# Recognizing SdhE: a nanobody on a helical face with a phenylalanine at its center

## The target and its site

The target was SdhE from Methyloligella, a small protein of a family that helps attach the FAD cofactor to succinate dehydrogenase. The sequence used may be one domain of it.

Target sequence: MSETLELRRRRALYRATHRGSKEMDFLLGRYAGEAIGAMDDGDLTVLERLIDAPDPLLAECIYEGTRLGDAELDSLLGEIRRFHGFPAEPPQELTKN

The binder was a nanobody, a single antibody domain that recognizes its target mainly through three loops, CDR1, CDR2 and CDR3. Residues in both chains are numbered sequentially along the sequence shown.

Starting binder sequence: QVQLVESGGGLVQPGGSLRLSCAASGFISDIFVMGWYRQAPGKQRELVARFYFSGGTYYADSVKGRFTISGDNAKNTVYLQMNSLKPEDTAVYYCNAILIDYGGGPSLKFYWGQGTQVTVSS

Folding the sequences together gives this model.
């Protein structure tokens, strides 16, 4: 049974806003709340893959700009960083340990 | 409004130690991260260490094993213990906090302290 695009959007938004911490609810849920209405099924697939990642890893990617090595996930992480006002790319002298 | 106050900087010989403190005060609802950046003359500000109030720490490669960040959630304060200091650690050290500011609608805000000078020289 296929699920409607709108149902899929609502479920992804719920998962993004109910991470179990105020920090991750804000980082992911605030972005998803603004962006999800424009996402098609392909975009939602990428978002759902990101949502499945552990919160400590997501926080590292968002705060430090660490790349996962997956072009679609890294592009989405870049959008999330830009949404919150992080630099699009880390400065050359600012590197992760 | 949130204010960050650093302390603990100073002049120290190579191999010495210093302990920096940064206390956040004001209307504080949810601090996610506090940390330390440093800026040497003529260089860009660089990340040194971060303390995640949800758990975890992060260190730049240049300080790993020598610097330790810790936090006191009850006081909204972080500390940077700096051991085995080298001349290249000389910089102004800035405290940073990342939090939600509800005053103008919920948004992520970045607050900075005024900085504390650390000088490592023989």
């Amino acid at each position: 049974m296929s699920e409607t695009l709108e149902l899929r959007r609502r479920r992804a938004l719920y998962r993004a806003t109910h991470r179990g911490s105020k920090e991750m609810d804000f980082l992911l849920g605030r972005y998803a709340g603004e962006a999800i209405g424009a996402m098609d099924d392909g975009d939602l697939t990428v978002l759902e893959r990101l949502i499945d990642a552990p919160d400590p890893l997501l926080a590292e990617c968002i705060y430090e700009g660490t790349r996962l090595g997956d072009a679609e996930l890294d592009s989405l992480l870049g959008e999330i960083r830009r949404f919150h006002g992080f630099p699009a790319e880390p400065p050359q002298e600012l590197t992760k340990n | 409004q949130v204010q960050l106050v650093e302390s603990g900087g100073g002049l120290v010989q190579p191999g010495g130690s210093l302990r920096l403190s940064c206390a956040a005060s004001g209307f504080i609802s949810d601090i996610f991260v506090m940390g330390w950046y440093r800026q040497a003359p003529g260089k860009q500000r660089e990340l040194v260490a971060r303390f995640y109030f949800s758990g975890g720490t992060y260190y730049a490669d240049s300080v790993k094993g020598r610097f330790t960040i810790s936090g006191d959630n009850a006081k909204n304060t972080v500390y940077l213990q700096m051991n085995s200091l080298k001349p290249e650690d000389t910089a102004v050290y800035y405290c940073n906090a990342i939090l939600i500011d509800y005053g103008g609608g919920p948004s992520l805000k970045f607050y900075w302290g005024q900085g504390t000078q650390v000088t490592v020289s023989s």

Every structure and every ranking described here came from computer prediction; nothing was measured at the bench.

The site combined greasy and charged features. Target helices supplied Lys22, Glu23, Phe26, Leu27, Arg30, Tyr63, Glu64 and His84, and neighboring loops added Ser21, Gly85 and Phe86. In the starting model, binder Phe32 (CDR1) and Ile100, Pro106 and Leu108 (CDR3) gathered around target Phe26. Binder Val33 and Ile98 lay against target Tyr63, and binder Phe110 met target Phe86. Around this core, binder Asp30 paired with target Lys22, and binder Arg50 with target Glu64. Each mutant below was compared with the incumbent, the best design at that point.

## CDR3 over Phe26

The first mutant carried Leu108 to Gly, in CDR3. With this mutation present, the binder's hold on the target was predicted to loosen. Leu108 had rested against target Phe26, His84 and Phe86; Gly108 could not be placed with confidence. The likely reason is that glycine has no side chain to fill the space leucine had occupied among these residues. The starting design remained the incumbent.

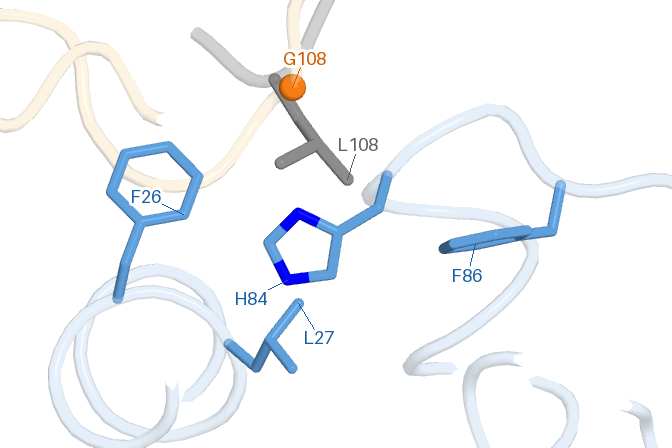
Leu108 to Gly, laid onto the earlier design's pose, with the old side chain in gray, the new residue in orange and target Phe26, Leu27, His84 and Phe86 in blue. Throughout, dashed lines are the polar contacts of just the one model drawn; some don't hold up in repeat predictions, and the text doesn't count them.

The next mutant carried Ile100 to Val, also in CDR3. This mutation in the binder was predicted to strengthen binding to the target. Ile100 had touched target Phe26, and Val100 kept that same contact. Valine is slightly smaller but equally nonpolar, so it may simply have fitted better beside the ring, though the contacts alone do not show why it gained. This mutant became the incumbent.

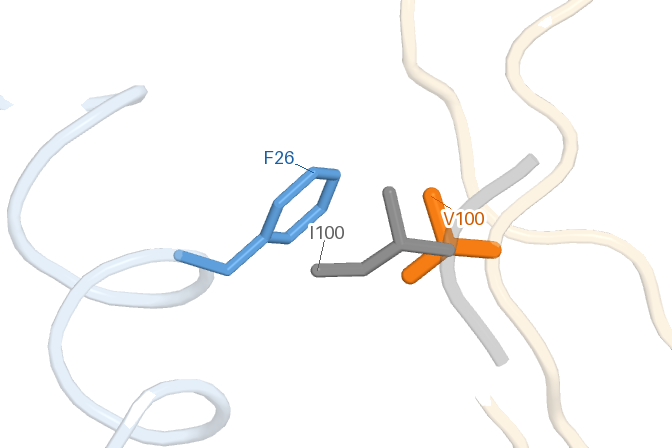
Ile100 to Val beside target Phe26.

## Three loops changed together

The next mutant combined Phe32 to Met in CDR1, Tyr52 to Phe and Ser54 to Trp in CDR2, and Pro106 to Val in CDR3. The modelled call was much worse. In the incumbent, Phe32 lay on target Glu23 and Phe26, Tyr52 on target Tyr63, and Ser54 hydrogen-bonded to target Glu23. Pro106 touched target Phe26 and Arg30, and its backbone hydrogen-bonded to Arg30. None of the four replacements had a reliable position. Swapping small, polar serine for bulky tryptophan may have been disruptive, but the loss cannot be assigned to any one mutation. The incumbent stood.

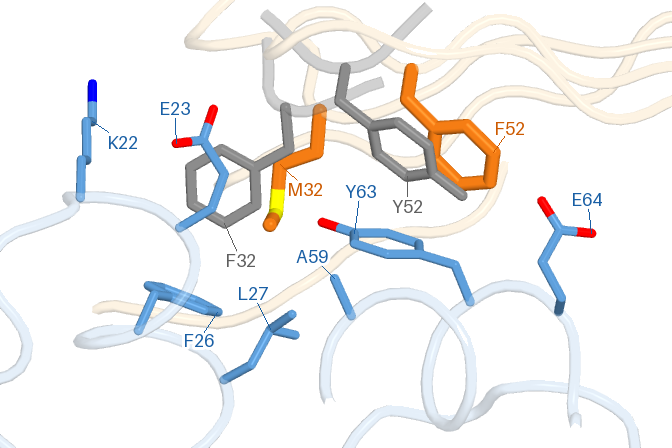
Phe32 to Met and Tyr52 to Phe, with target residues including Glu23, Phe26, Tyr63 and Glu64.

Another mutant combined Phe32 to Leu in CDR1 with Val100 to Ile, Ser107 to Thr and Phe110 to Arg in CDR3. For predicted binding to the target, the direction was steeply downward. Phe32 had covered target Glu23 and Phe26, Val100 had touched Phe26, Ser107 had made only marginal contact with Phe26, and Phe110 had sat against target Gly85 and Phe86. The model gave no trustworthy placement for the new side chains. Putting a charged arginine where a phenylalanine had met another phenylalanine is a plausible contributor, but the four changes were not separated. The incumbent was kept.

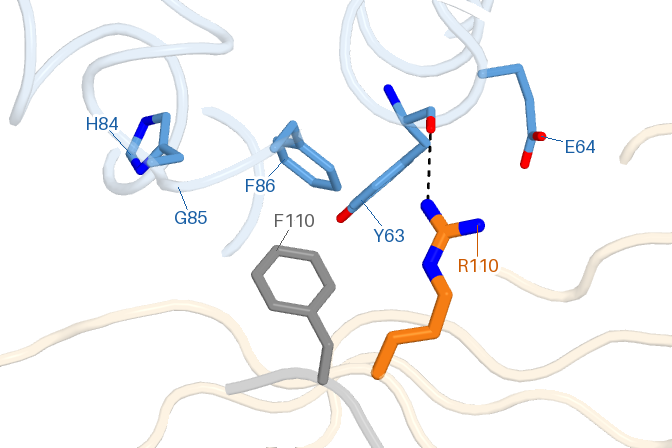
Phe110 to Arg, with target Tyr63, Glu64, His84, Gly85 and Phe86.

## CDR2 beside Glu64

The next mutant carried Tyr58 to His, in CDR2. Benchmarked against the incumbent, it ranked about equally for predicted binding. Tyr58 had no lasting contact with the target, whereas His58 touched target Glu64 and hydrogen-bonded to it. Histidine's polar ring suits an acidic partner, yet the added contact brought no predicted gain, and the contacts do not say why. The mutation was not carried forward.

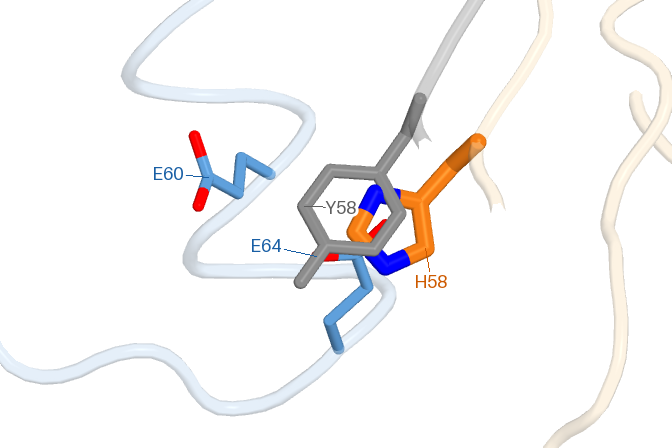
Tyr58 to His near target Glu60 and Glu64.

The following mutant carried Arg50 to Trp, in CDR2. With this mutation in place, the binder was predicted to hold the target less well. Arg50 had formed a salt bridge with target Glu64 and lain against it. Trp50 still covered Glu64 and also touched target Tyr63, but it could not replace the salt bridge. Losing the positive charge opposite an acidic residue probably outweighed the broader surface contact. Arg50 stayed.

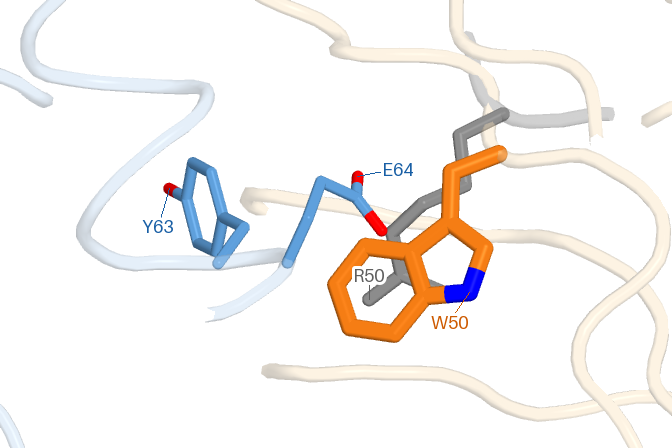
Arg50 to Trp against target Tyr63 and Glu64.

## Charged rim and greasy core

The next mutant joined Asp30 to Ser in CDR1, Arg50 to Lys in CDR2, and Ser107 to Thr and Phe110 to Tyr in CDR3. Together, these mutations in the binder were predicted to weaken binding to the target severely. Asp30 had paired with target Lys22, Arg50 with target Glu64, and Phe110 had met target Gly85 and Phe86, while Ser107 only grazed Phe26. No replacement was confidently placed. Serine removes the negative charge that faced Lys22, a probable cost, but how much each change mattered is unknown. The incumbent was unchanged.

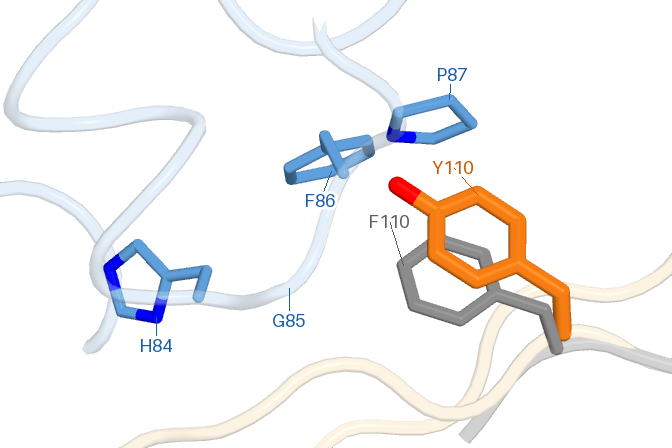
Phe110 to Tyr, laid onto the earlier design's pose, with target His84, Gly85, Phe86 and Pro87.

Another mutant joined Val33 to Ile in CDR1, Arg50 to Lys in CDR2, and Ile98 to Asp and Val100 to Ser in CDR3. The computed verdict was far worse. Val33 and Ile98 had both rested on target Tyr63, Val100 on target Phe26, and Arg50 had paired with target Glu64. All four new residues lacked a dependable pose. Two nonpolar CDR3 side chains had become polar or charged, which likely hurt at greasy contacts, although the mutant cannot show which change dominated. It was set aside.

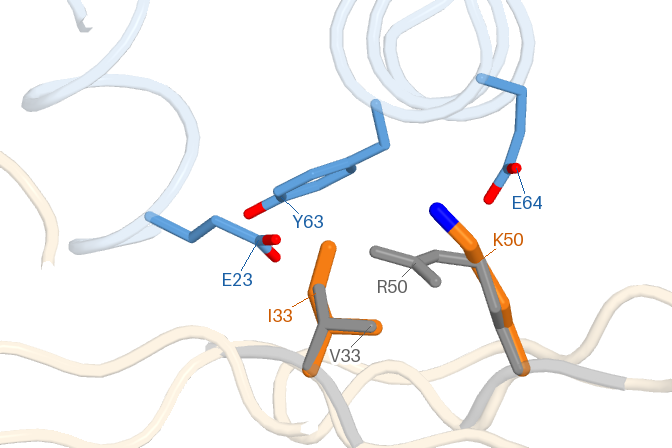
Arg50 to Lys and Val33 to Ile, laid onto the earlier design's pose, with target Glu23, Tyr63 and Glu64.

## The Phe86 and Tyr63 edges

The next mutant carried a single mutation, Phe110 to Leu, in CDR3. Its predicted effect on binding pointed sharply downward. Phe110 had covered target Gly85 and Phe86; Leu110 had no settled position. Leucine is greasy but lacks an aromatic ring, which suggests that the ring itself mattered beside Phe86. Phe110 was retained.

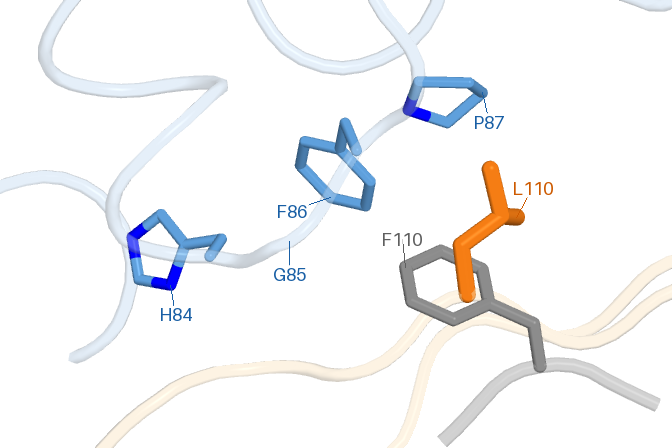
Phe110 to Leu beside target His84, Gly85, Phe86 and Pro87.

The following mutant combined Tyr58 to Arg in CDR2 with Ile98 to Leu, Pro106 to Asn and Leu108 to Ile in CDR3. Against the incumbent, it ranked far lower for predicted binding. Tyr58 had made no stable contact, but Ile98 had lain on target Tyr63, Pro106 had engaged target Phe26 and Arg30, and Leu108 had spanned target Phe26, His84 and Phe86. None of the substitutes was placed reliably. Asparagine is more polar than proline and may have suited Phe26 poorly, but the mutations were tested only together. The incumbent remained.

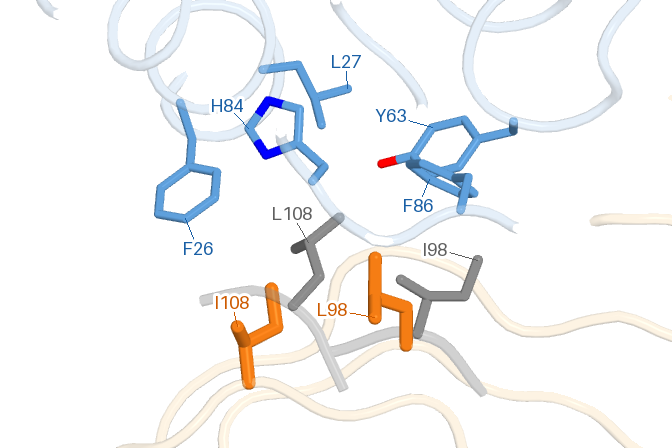
Leu108 to Ile and Ile98 to Leu, laid onto the earlier design's pose, with target Phe26, Leu27, Tyr63, His84 and Phe86.

The next mutant carried Val33 to Tyr, in CDR1. Provided this mutation was present, binding was expected to slacken. Both Val33 and Tyr33 touched target Tyr63, but with tyrosine in place, binder Ile98 lost its own contact with Tyr63. The larger side chain may have crowded Ile98 out. Val33 was kept.

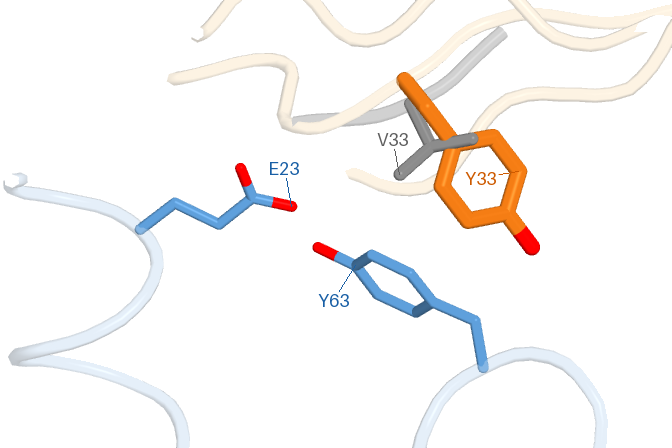
Val33 to Tyr, with target Glu23 and Tyr63.

A further mutant carried Phe110 to Asn, in CDR3. This mutation was predicted to weaken the binder's grip on the target. The contacts of Phe110 with target Gly85 and Phe86 gave way to a side chain without a confident position. Asparagine, like leucine, lacks the aromatic ring, and it is polar as well. Even so, its predicted loss was smaller than leucine's, which the contacts do not explain. The incumbent held its place.

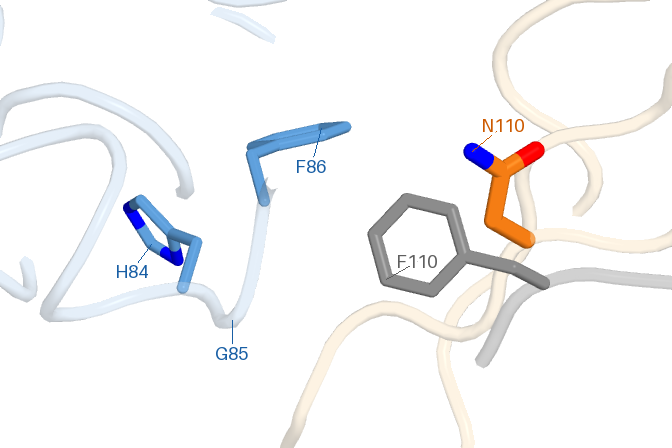
Phe110 to Asn near target His84, Gly85 and Phe86.

## CDR2 near Glu23

The next mutant carried Tyr52 to Gly, in CDR2. The model's call was better. Tyr52 had lain on target Tyr63, and Gly52 made no lasting contact. Elsewhere, Asp30 lost its salt bridge with target Lys22, Ser54 its hydrogen bond to target Glu23, and Arg50 its packing against target Glu64. In exchange, Phe32 reached target Leu27, and framework residue Tyr37 both touched and hydrogen-bonded to Glu64. Removing the bulky ring may have given the interface room to resettle. This mutant became the incumbent.

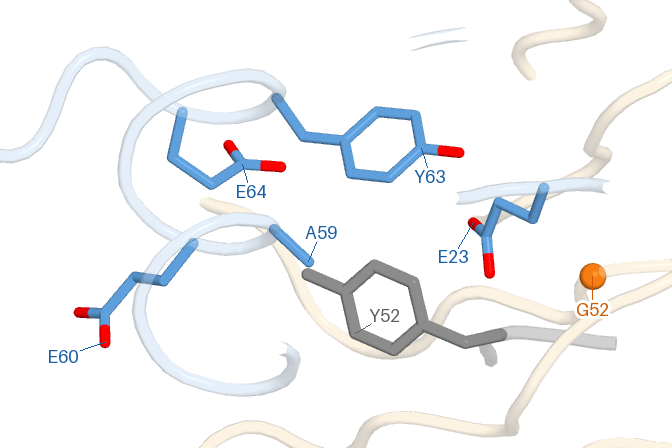
Tyr52 to Gly, with target Glu23, Ala59, Glu60, Tyr63 and Glu64.

The following mutant combined Ser29 to Asp in CDR1, Gly55 to Asp and Tyr58 to His in CDR2, and Gly103 to Ser in CDR3. The predicted direction for binding was upward. Positions 29, 58 and 103 had no steady target contact before or after. Gly55 had only brushed target Glu23; Asp55 touched Glu23, hydrogen-bonded to it through its backbone, and formed another hydrogen bond with target Ser21. Phe32 also gained contact with target Tyr63, the backbone of Phe53 hydrogen-bonded to Glu23, and Ser54 hydrogen-bonded to the backbone of target Lys22. Aspartate's polar side chain suits Ser21, though its negative charge sits near that of Glu23, a probable drawback. The gain belongs to the set, not demonstrably to Asp55. All four mutations were carried forward in the new incumbent.

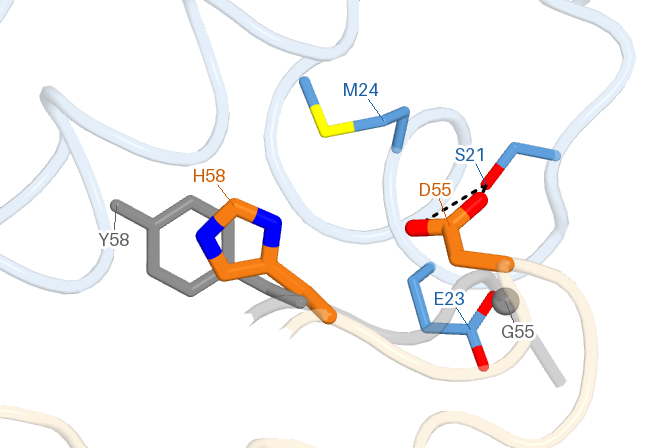
Gly55 to Asp and Tyr58 to His, with target Ser21, Glu23 and Met24.

## CDR1 against the helices

The next mutant carried Phe32 to Ile, in CDR1. Measured against the incumbent by prediction, it ranked far lower for binding. Phe32 had touched target Glu23, Phe26, Leu27 and Tyr63, while Ile32 could not be positioned confidently. Isoleucine is nonpolar but has no aromatic ring, so greasiness alone seems not to have been enough. Phe32 was retained.

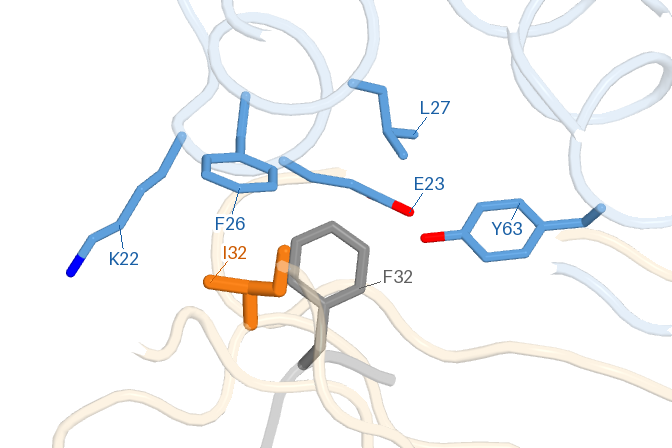
Phe32 to Ile, with target Lys22, Glu23, Phe26, Leu27 and Tyr63.

Another mutant carried Phe32 to Ser at the same position. With serine there, the binder's hold was predicted to loosen greatly. The same four target contacts were at stake, and Ser32 had no reliable placement. Serine is small and polar and also lacks the ring, consistent with a need for a large aromatic side chain. The incumbent stood.

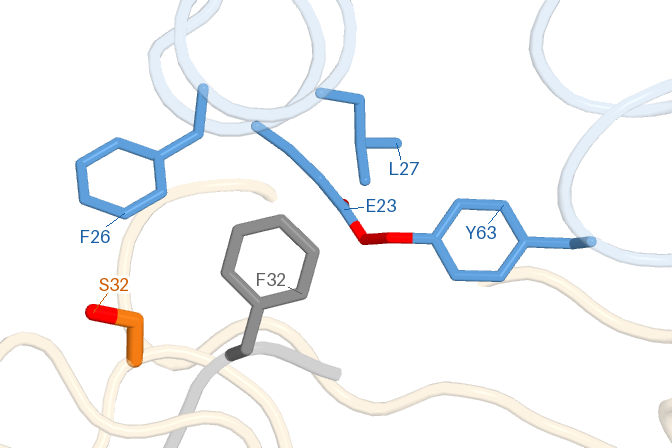
Phe32 to Ser, with target Glu23, Phe26, Leu27 and Tyr63.

The best design overall was therefore the incumbent carrying Ile100 to Val, Tyr52 to Gly, Ser29 to Asp, Gly55 to Asp, Tyr58 to His and Gly103 to Ser. It was predicted to bind far better than the starting design, with moderate confidence in its modelled interface.

Final binder sequence: QVQLVESGGGLVQPGGSLRLSCAASGFIDDIFVMGWYRQAPGKQRELVARFGFSDGTHYADSVKGRFTISGDNAKNTVYLQMNSLKPEDTAVYYCNAILVDYSGGPSLKFYWGQGTQVTVSS

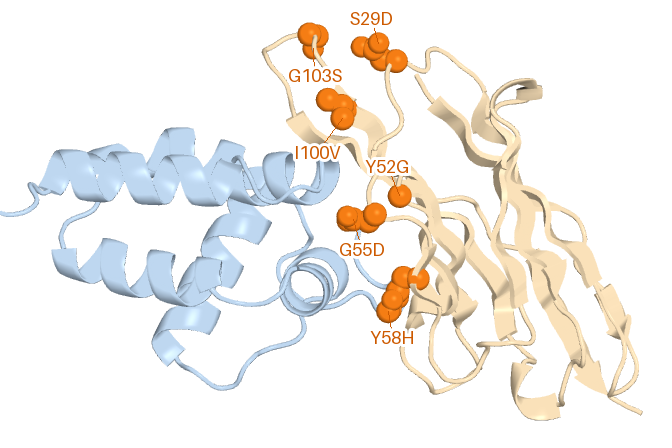
The whole final complex, with the target in pale blue, the binder in pale orange and the side chains that differ from the start as orange spheres.

## What this target wants from a binder

The predictions favor an aromatic and nonpolar core around target Phe26. Binder position 32 is the clearest case: phenylalanine was favored, and isoleucine and serine each cost a great deal on their own. Position 110 likewise favored phenylalanine against target Phe86, with leucine and asparagine both predicted to be worse. Tyrosine there was tried only alongside other changes, so it remains unresolved.

Leucine was favored over glycine at position 108, and valine over isoleucine at position 100. Proline at position 106 contacts Phe26 and Arg30, but its replacements were never tested alone.

Target Tyr63 appears to favor compact, nonpolar neighbors. Valine at position 33 did better than tyrosine, which cost Ile98 its contact. Target Glu64 favors a positive partner: arginine at position 50 outperformed tryptophan, while lysine appeared only in combinations that fared badly.

In CDR2, the predictions favor glycine over tyrosine at position 52. Aspartate at position 55 offers polar contacts with the Ser21 to Glu23 stretch, but its own value is unproven, and its charge lies close to that of Glu23. The salt bridge from Asp30 to target Lys22 was lost in a mutant predicted to improve, so it does not look indispensable.

The changes to avoid, as far as these predictions reach, are removing the rings at positions 32 and 110, emptying position 108, giving up the charge at position 50, and adding bulk at position 33.